Interviewer: A lone tyrosine sits on a strand near the start of our target, a putative phage metallopeptidase domain-containing protein from Archaea. Our helical minibinder lies against it.

The target sequence: MGIKYYPADDVKKDAEDIVNTLKWLHVDFNNLGFLRSKGSTGRGTIARCHALGKAMQMAMGRTKGFYLIEVIHEKFDSLPKHEQMKTIIHELMHIPKTFGGGFIHHDVVCEDNVVVVYDHYTNLKQNSQTSPVPYDVKKHIEEKPKRVFVRQRRWF

The starting binder: QSEAAREYEEALESTARKLVKRKLSPSEEKDAFLDLFKRFMEANGGFPPSEDDDDDDDDDEARRRMAEQFDDDFEALVERVRRAQ

In silico complex, binder last:
């Protein structure tokens, strides 16, 4: 019945690939954990990025923060791979370049910005590849991203 | 009173004592924080349920409150352990 947590080494591996490909040098894997939860009560949530507070940083005797990416098994594992990668990118984008325990919120980390980052990641992977990607597949993804105005009215 | 809540409290105290005494390697500290997070969430049953969690700021606020409670509990424990040293 209750929530249970498990290692998410598969997510860690994908995150490492993303971070190395995008050259996100600020992401410190010694201070970034990965977990999978089962039995989550959130219906729409696919993943979460957690940031540990000042007490944890002080107790560890360091100036860097500690972050945790959680994927919700019931939602994340059924996604196509490209959507899984976008989800991981989304959670990584919550981590500021200072890596200091702060959190970039959803008014900046939004679907349009995630798609831009994902497209950049796939472009870099293609440029380092040993075999070409069929070009007609790229034609089907050329829909321009909508400019999404995030309306926060219900939060006033 | 639940078994998970007892296990969490025991783990929190043990870990806080080790952190205050600086007895954990960097990899052990990471494992300890992940274990404490896991135990805290299991003891609390995850975030409060919402019947509709699409774009719900109340879910974000409840998540923030729970994270703050975890930090407050840990900070209070660390301070208590330091005074007992």
């Amino acid at each position: 019945m209750g929530i249970k947590y498990y290692p998410a080494d598969d997510v860690k591996k994908d995150a490492e690939d993303i971070v190395n490909t995008l050259k996100w040098l600020h992401v410190d894997f010694n201070n970034l954990g990965f977990l999978r939860s089962k039995g989550s009560t959130g219906r729409g949530t696919i993943a979460r990025c957690h940031a540990l507070g000042k007490a944890m940083q002080m107790a560890m005797g360091r100036t860097k923060g500690f972050y945790l990416i959680e994927v919700i098994h019931e939602k994340f594992d059924s996604l196509p791979k490209h959507e899984q990668m976008k989800t991981i990118i989304h959670e990584l984008m919550h981590i500021p370049k200072t890596f200091g325990g702060g959190f970039i919120h959803h008014d900046v980390v939004c679907e349009d910005n995630v798609v831009v980052v994902y497209d950049h990641y796939t472009n870099l992977k293609q440029n380092s590849q040993t075999s070409p990607v069929p070009y007609d597949v790229k034609k089907h993804i050329e829909e321009k991203p909508k400019r999404v105005f995030v309306r926060q009215r219900r939060w006033f | 009173q639940s078994e998970a809540a007892r296990e969490y409290e025991e783990a929190l105290e043990s870990t806080a004592r080790k952190l205050v005494k600086r007895k954990l390697s960097p990899s052990e500290e990471k494992d300890a924080f992940l274990d404490l997070f896991k135990r805290f969430m299991e003891a609390n049953g995850g975030f409060p349920p919402s019947e509709d969690d699409d774009d719900d700021d109340d879910d974000d606020e409840a998540r923030r409150r729970m994270a703050e409670q975890f930090d407050d509990d840990f900070e209070a424990l660390v301070e208590r352990v330091r005074r007992a040293q």

How do we judge replacements in the binder?

Designer: Every structure and every shift in binding here is a prediction, with nothing measured. Each step is compared with the best design so far.

Interviewer: Take M41V/F74Y. The binder's Met41, in helix 2, touches the target's Tyr5, and Phe74, in helix 3, meets its Met56.

Designer: Predicted binding is far weaker, with no reliable pose. Valine may fall short, or tyrosine's hydroxyl may suit a greasy patch poorly.

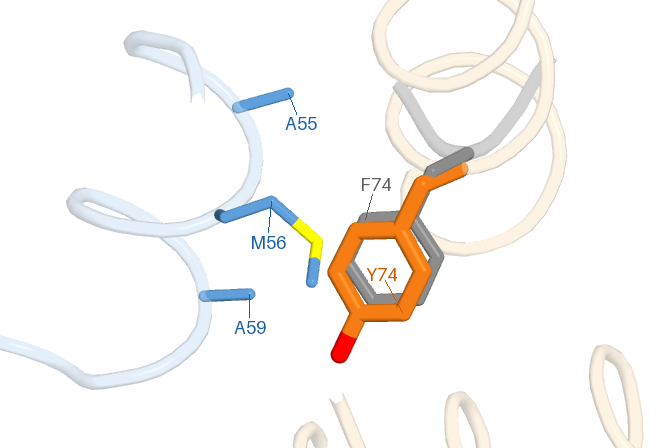
F74Y, overlaid on the earlier pose near target Ala55, Met56 and Ala59, with the old side chain gray, the new orange and the target blue. The close-ups each come from a single predicted structure, whose polar contacts are dashed; the discussion ignores those that don't recur across predictions.

Interviewer: And F47L/V78R? Loop residue Phe47 rests on target Arg48 and His50, while Val78 in helix 3 grazes target Ala59.

Designer: It scores below the start. Its placement is uncertain, so neither replacement can be singled out.

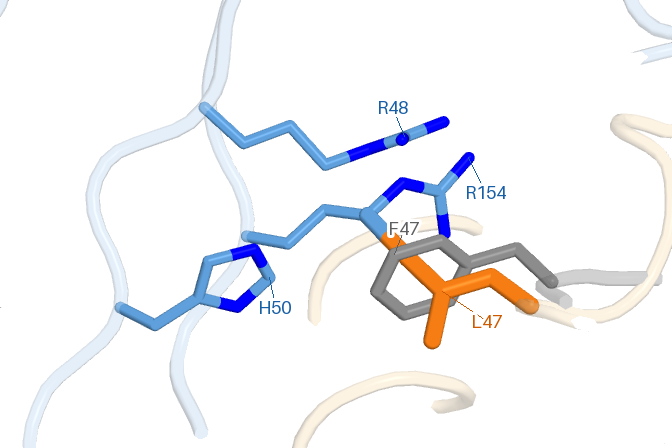
F47L beside target Arg48 and His50.

Interviewer: What about F33R/E42M, in helix 2? Phe33 covers target Leu52, Met56 and Met60. Glu42 touches target Lys4 and hydrogen-bonds to Tyr5's backbone.

Designer: That is expected to hurt badly, and no convincing complex forms. It plausibly buries a charge among hydrophobic residues while removing a hydrogen bond.

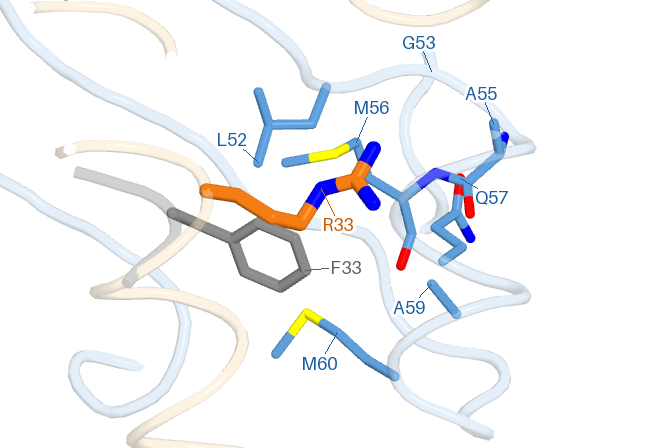
F33R, overlaid on the earlier pose by target Leu52, Met56 and Met60.

Interviewer: In F47N/R63E, Phe47 changes along with helix 3's Arg63, which also leans on target Arg48.

Designer: Predicted binding is weaker and the pose unresolved. Lost packing could explain it, as could extra negative charge in an already acidic stretch of binder.

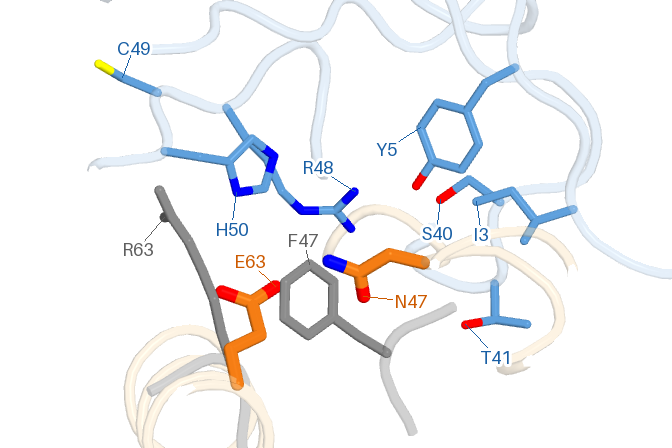
R63E and F47N, overlaid on the earlier pose near target Arg48 and His50.

Interviewer: E29R/F47I pairs the same loop position with helix 2's Glu29, which forms a salt bridge to target Arg62.

Designer: It scores above the start and becomes the best design so far. Ile47 keeps the Arg48 contact, while Arg29 now faces a like charge. The pose shifts, letting binder Asp59 pair with target Arg48 and Asp60 hydrogen-bond to target His106, which may outweigh the lost bridge.

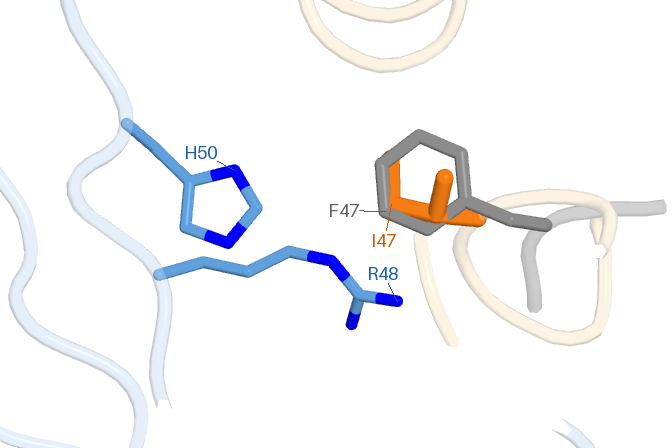
F47I next to target Arg48 and His50.

Interviewer: Then E42L/I47V/D56N? Glu42 holds the target's Lys4 and Tyr5, Ile47 its Arg48, and helix 3's Asp56 its His106.

Designer: Predicted binding falls steeply, without a dependable pose. Leucine cannot reproduce glutamate's hydrogen bond, though the other replacements may contribute.

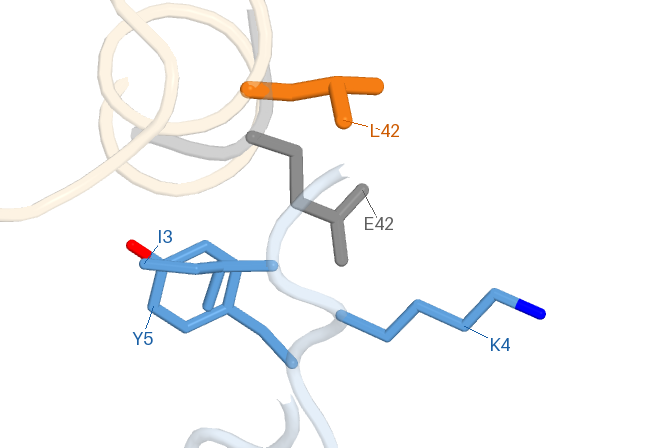
E42L by target Ile3, Lys4 and Tyr5.

Interviewer: How does G45Y/F70M fare? Gly45, in the loop, brushes target Ile3, and Phe70, in helix 3, lies against target Leu52.

Designer: It scores far below, with no settled placement. The loop may need glycine's flexibility, or Leu52 may prefer a rigid ring.

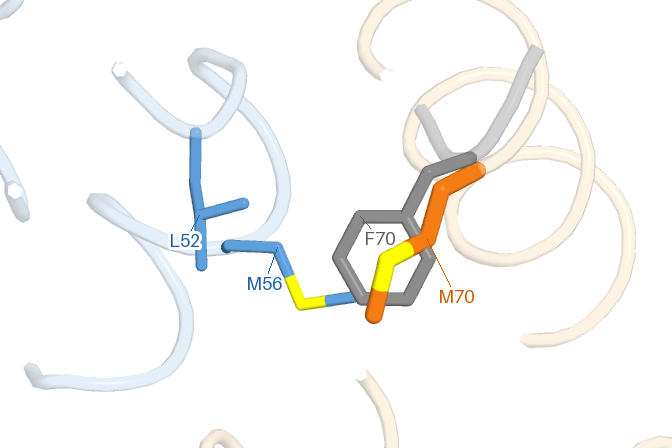
F70M near target Leu52 and Met56.

Interviewer: D59R/D71K reverses charges in helix 3, where Asp59 bridges to target Arg48 and Asp71 touches target Ala55.

Designer: It is expected to hurt greatly, and the pose becomes unreliable. Repulsion from the target's Arg48 and Lys54 is a likely cause.

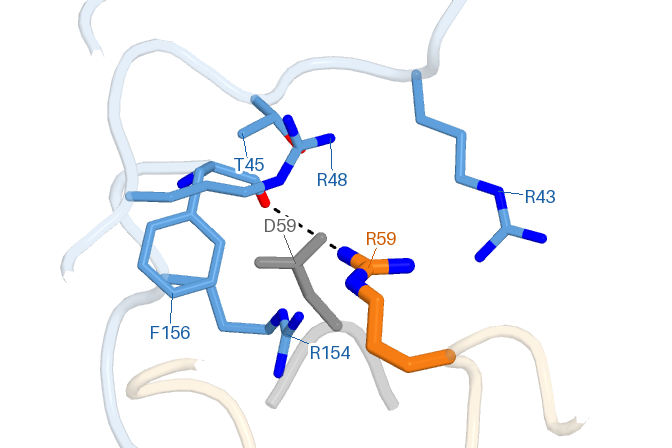
D59R near target Arg43, Thr45 and Arg48.

Interviewer: Consider K38A/D53E. Lys38 in helix 2 contacts target Tyr5, and loop residue Asp53 skims target Arg43 and Gly44.

Designer: Predicted binding is stronger, so both carry forward. Ala38 still reaches Tyr5 and Glu53 only grazes Arg43, so the contacts offer little explanation.

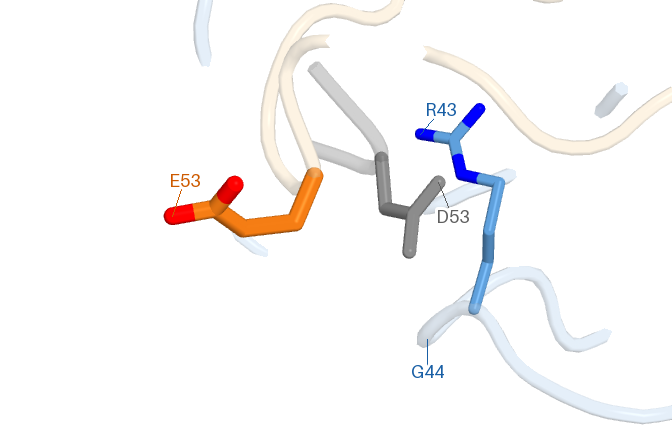
D53E beside target Arg43 and Gly44.

Interviewer: And K30R/E53Y/R63H? Helix 2's Lys30 hydrogen-bonds to the target backbone at Phe29 and Leu32, and Glu53 brushes Arg43. Arg63 now bonds to target Cys49's backbone and touches His50 and Phe103.

Designer: This scores below the best design so far. Arg30 loses the Leu32 bond, Tyr53 finds no lasting partner, and His63 keeps only His50, perhaps for lack of reach.

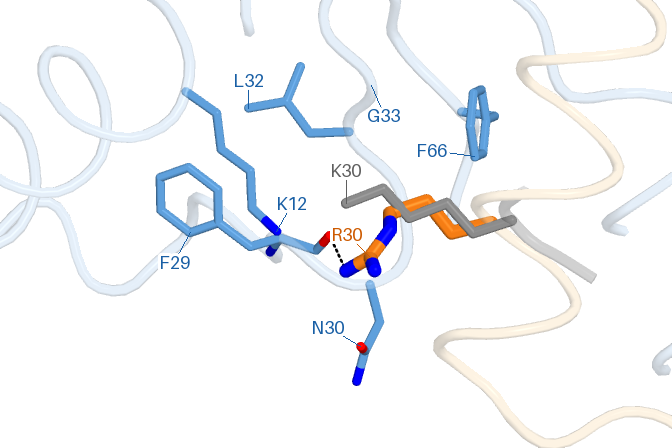
K30R among target Lys12, Phe29, Leu32 and Phe66.

Interviewer: I47F/E53D restores the original loop residues, replacing those beside target Arg48 and Arg43.

Designer: Predicted binding is much weaker. Phe47 moves to target His50 and Trp155, and Asp53 has no stable contact. The pose shifts and binder Leu34 leaves target Leu68, suggesting that this loop influences how helix 2 sits.

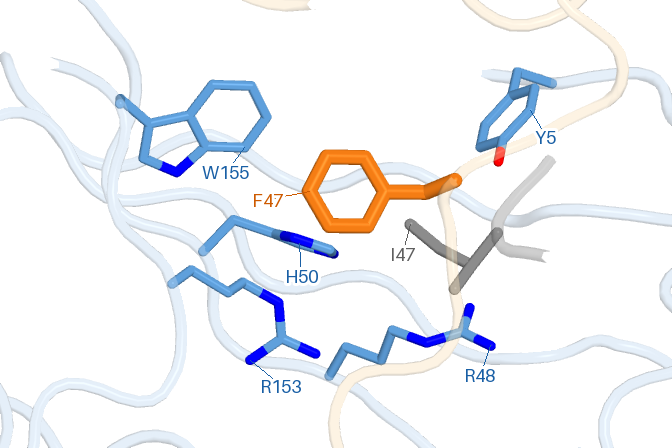
I47F near target Arg48, His50 and Trp155.

Interviewer: What of E42W/D54R? Glu42 has its hydrogen bond to target Tyr5, while loop residue Asp54 has no regular partner.

Designer: The pair scores far below, with no trustworthy pose. Tryptophan may crowd the strand, and it lacks the carboxylate that accepts that bond.

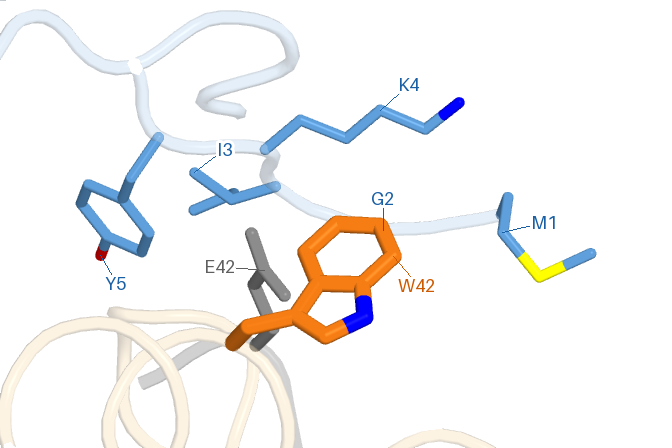
E42W against target Ile3, Lys4 and Tyr5.

Interviewer: L34T/F74L shrinks helix 2's Leu34, on target Gly33 and Leu68, along with Phe74, now on target Ala59.

Designer: It is expected to help, and both stay. Thr34 meets target Leu35 and Leu68, Leu74 meets Ala55, and binder Ala38 gains Leu35. Smaller side chains may seat the helices better, although binder Lys30 loses its bond to target Phe29.

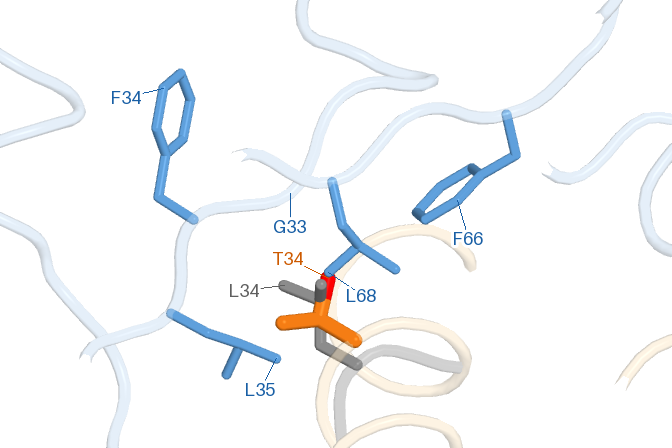
L34T beside target Gly33, Leu35 and Leu68.

Interviewer: Now I47D/D59Y/D71I. Ile47 and Asp59 both engage target Arg48, and Asp71 hydrogen-bonds to the target backbone at Gly53, Lys54 and Ala55.

Designer: Predicted binding drops sharply. The pose shifts, all the new residues make only glancing contact, and the binder lets go of target His106. Losing Asp71's bonds probably matters, since isoleucine cannot make them.

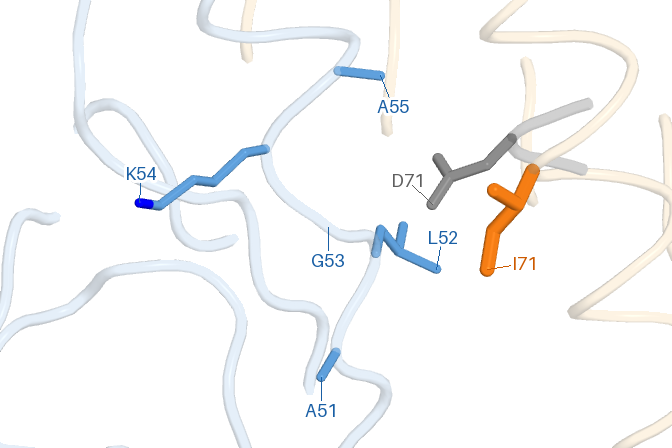
D71I near target Gly53, Lys54 and Ala55.

Interviewer: What happens with A67D/D71E? Helix 3's Ala67 just reaches target Ala51 and Leu52, and Asp71 holds that same backbone stretch.

Designer: It scores about level and is not kept. Asp67 hydrogen-bonds to target His50 and Ala51's backbone, but Glu71 retains only the Gly53 bond. Gain and loss may cancel.

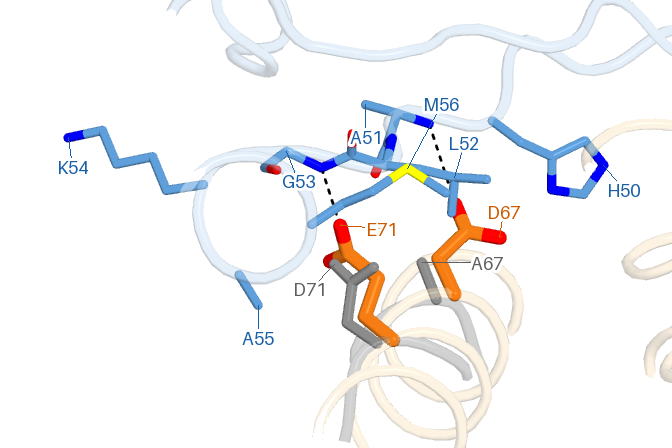
D71E and A67D along target His50 to Met56.

Interviewer: And R29F/E75Q? Arg29 now rests on target Met56 and Met60, while helix 3's Glu75 bridges to target Lys54 and touches Met58.

Designer: Predicted binding is essentially unchanged, so neither is adopted. Phe29 contacts target Met56 and Phe66, and Gln75 keeps only Met58. Hydrophobic packing may offset the missing salt bridge.

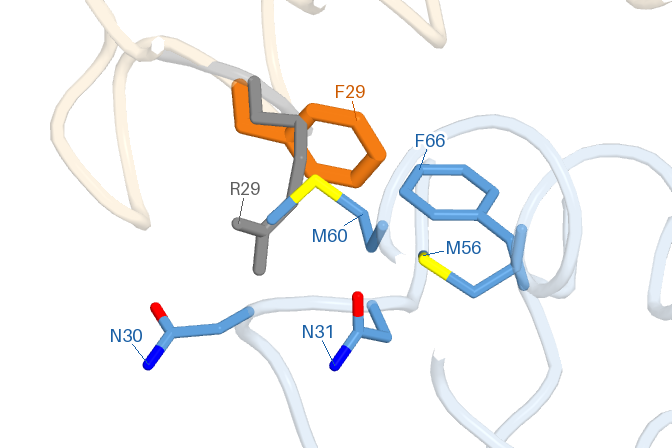
R29F near target Met56, Met60 and Phe66.

Interviewer: E42Y/D71H puts rings in place of the acids bonded to the target backbone at Tyr5 and Gly53 to Ala55.

Designer: It scores far below, and no clear pose emerges. Neither ring is likely to mimic a carboxylate's grip on backbone amides.

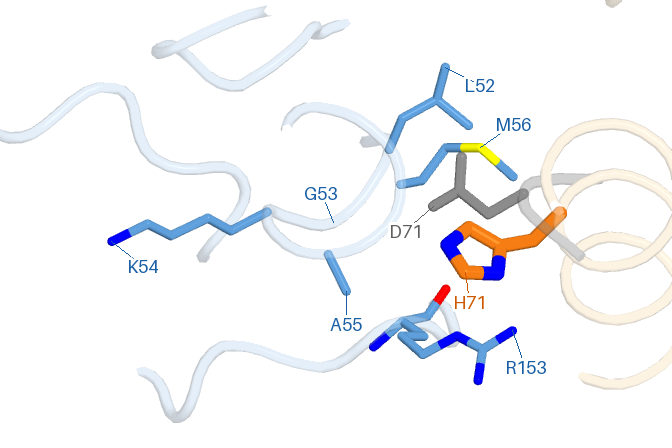
D71H by target Gly53, Lys54 and Ala55.

Interviewer: Take F33I/D57E/A67D. Phe33 sits on target Met56 and Phe66, helix 3's Asp57 has no consistent partner, and Ala67 grazes target Ala51 and Leu52.

Designer: Predicted binding is stronger, and all are kept. Ile33 preserves the packing, Glu57 stays unengaged, and Asp67 again bonds to His50 and Ala51, this time with Asp71 in place. Binder Asp59 also gains a hydrogen bond to target Thr45. Those bonds may explain the gain, though no replacement is isolated.

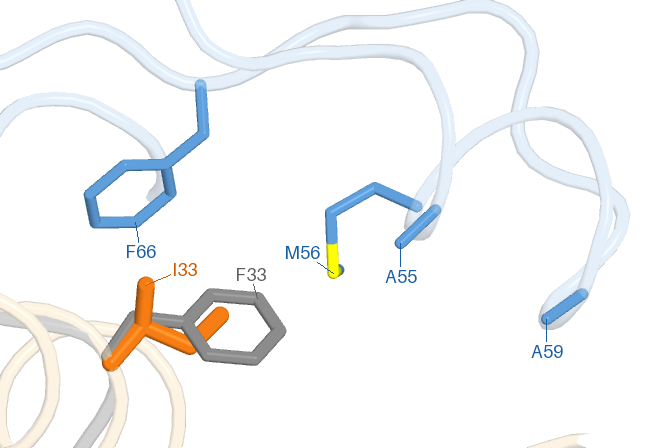
F33I beside target Met56 and Phe66.

Interviewer: Which design comes out best overall?

Designer: That one, which scores far above the start and has a confidently predicted interface. It carries E29R/F33I/L34T/K38A/F47I/D53E/D57E/A67D/F74L.

Its sequence: QSEAAREYEEALESTARKLVKRKLSPSERKDAITDLFARFMEANGGIPPSEDEDDDEDDDEARRRMDEQFDDDLEALVERVRRAQ

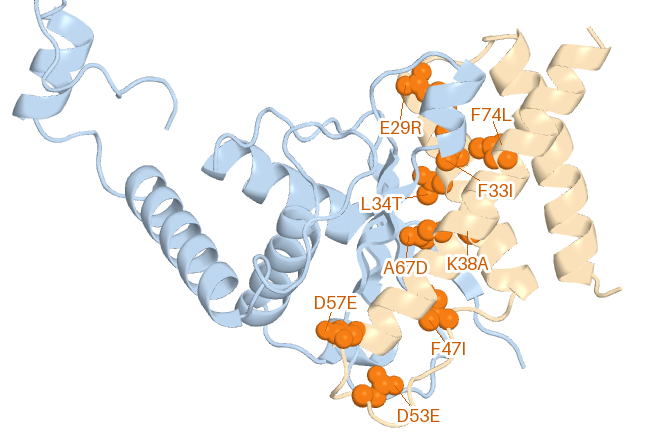
The final complex, with the target pale blue, the binder pale orange and side chains that differ from the start as orange spheres.

Interviewer: So what does this target want from a binder?

Designer: The predictions favor acids where the target offers backbone amides or positive charge: binder Glu42 at target Tyr5, Asp71 at Gly53 to Ala55, Asp67 at His50 and Ala51, and Asp59 at Arg48. Binder Arg63 adds a long reach to the target's Cys49 backbone.

They also favor hydrophobic packing, with binder Ile33 on target Met56 and Phe66, Phe37 and Phe70 on Leu52, Ile47 on Arg48, and Leu74 on Ala55. Small residues at binder positions 34 and 38 suit the strand around target Leu35.

Since replacements always come in groups, the warnings are inferences. The predictions argue against a charge at binder position 33, reversed charges at 59 and 71, and greasy or aromatic side chains in place of Glu42 or Asp71.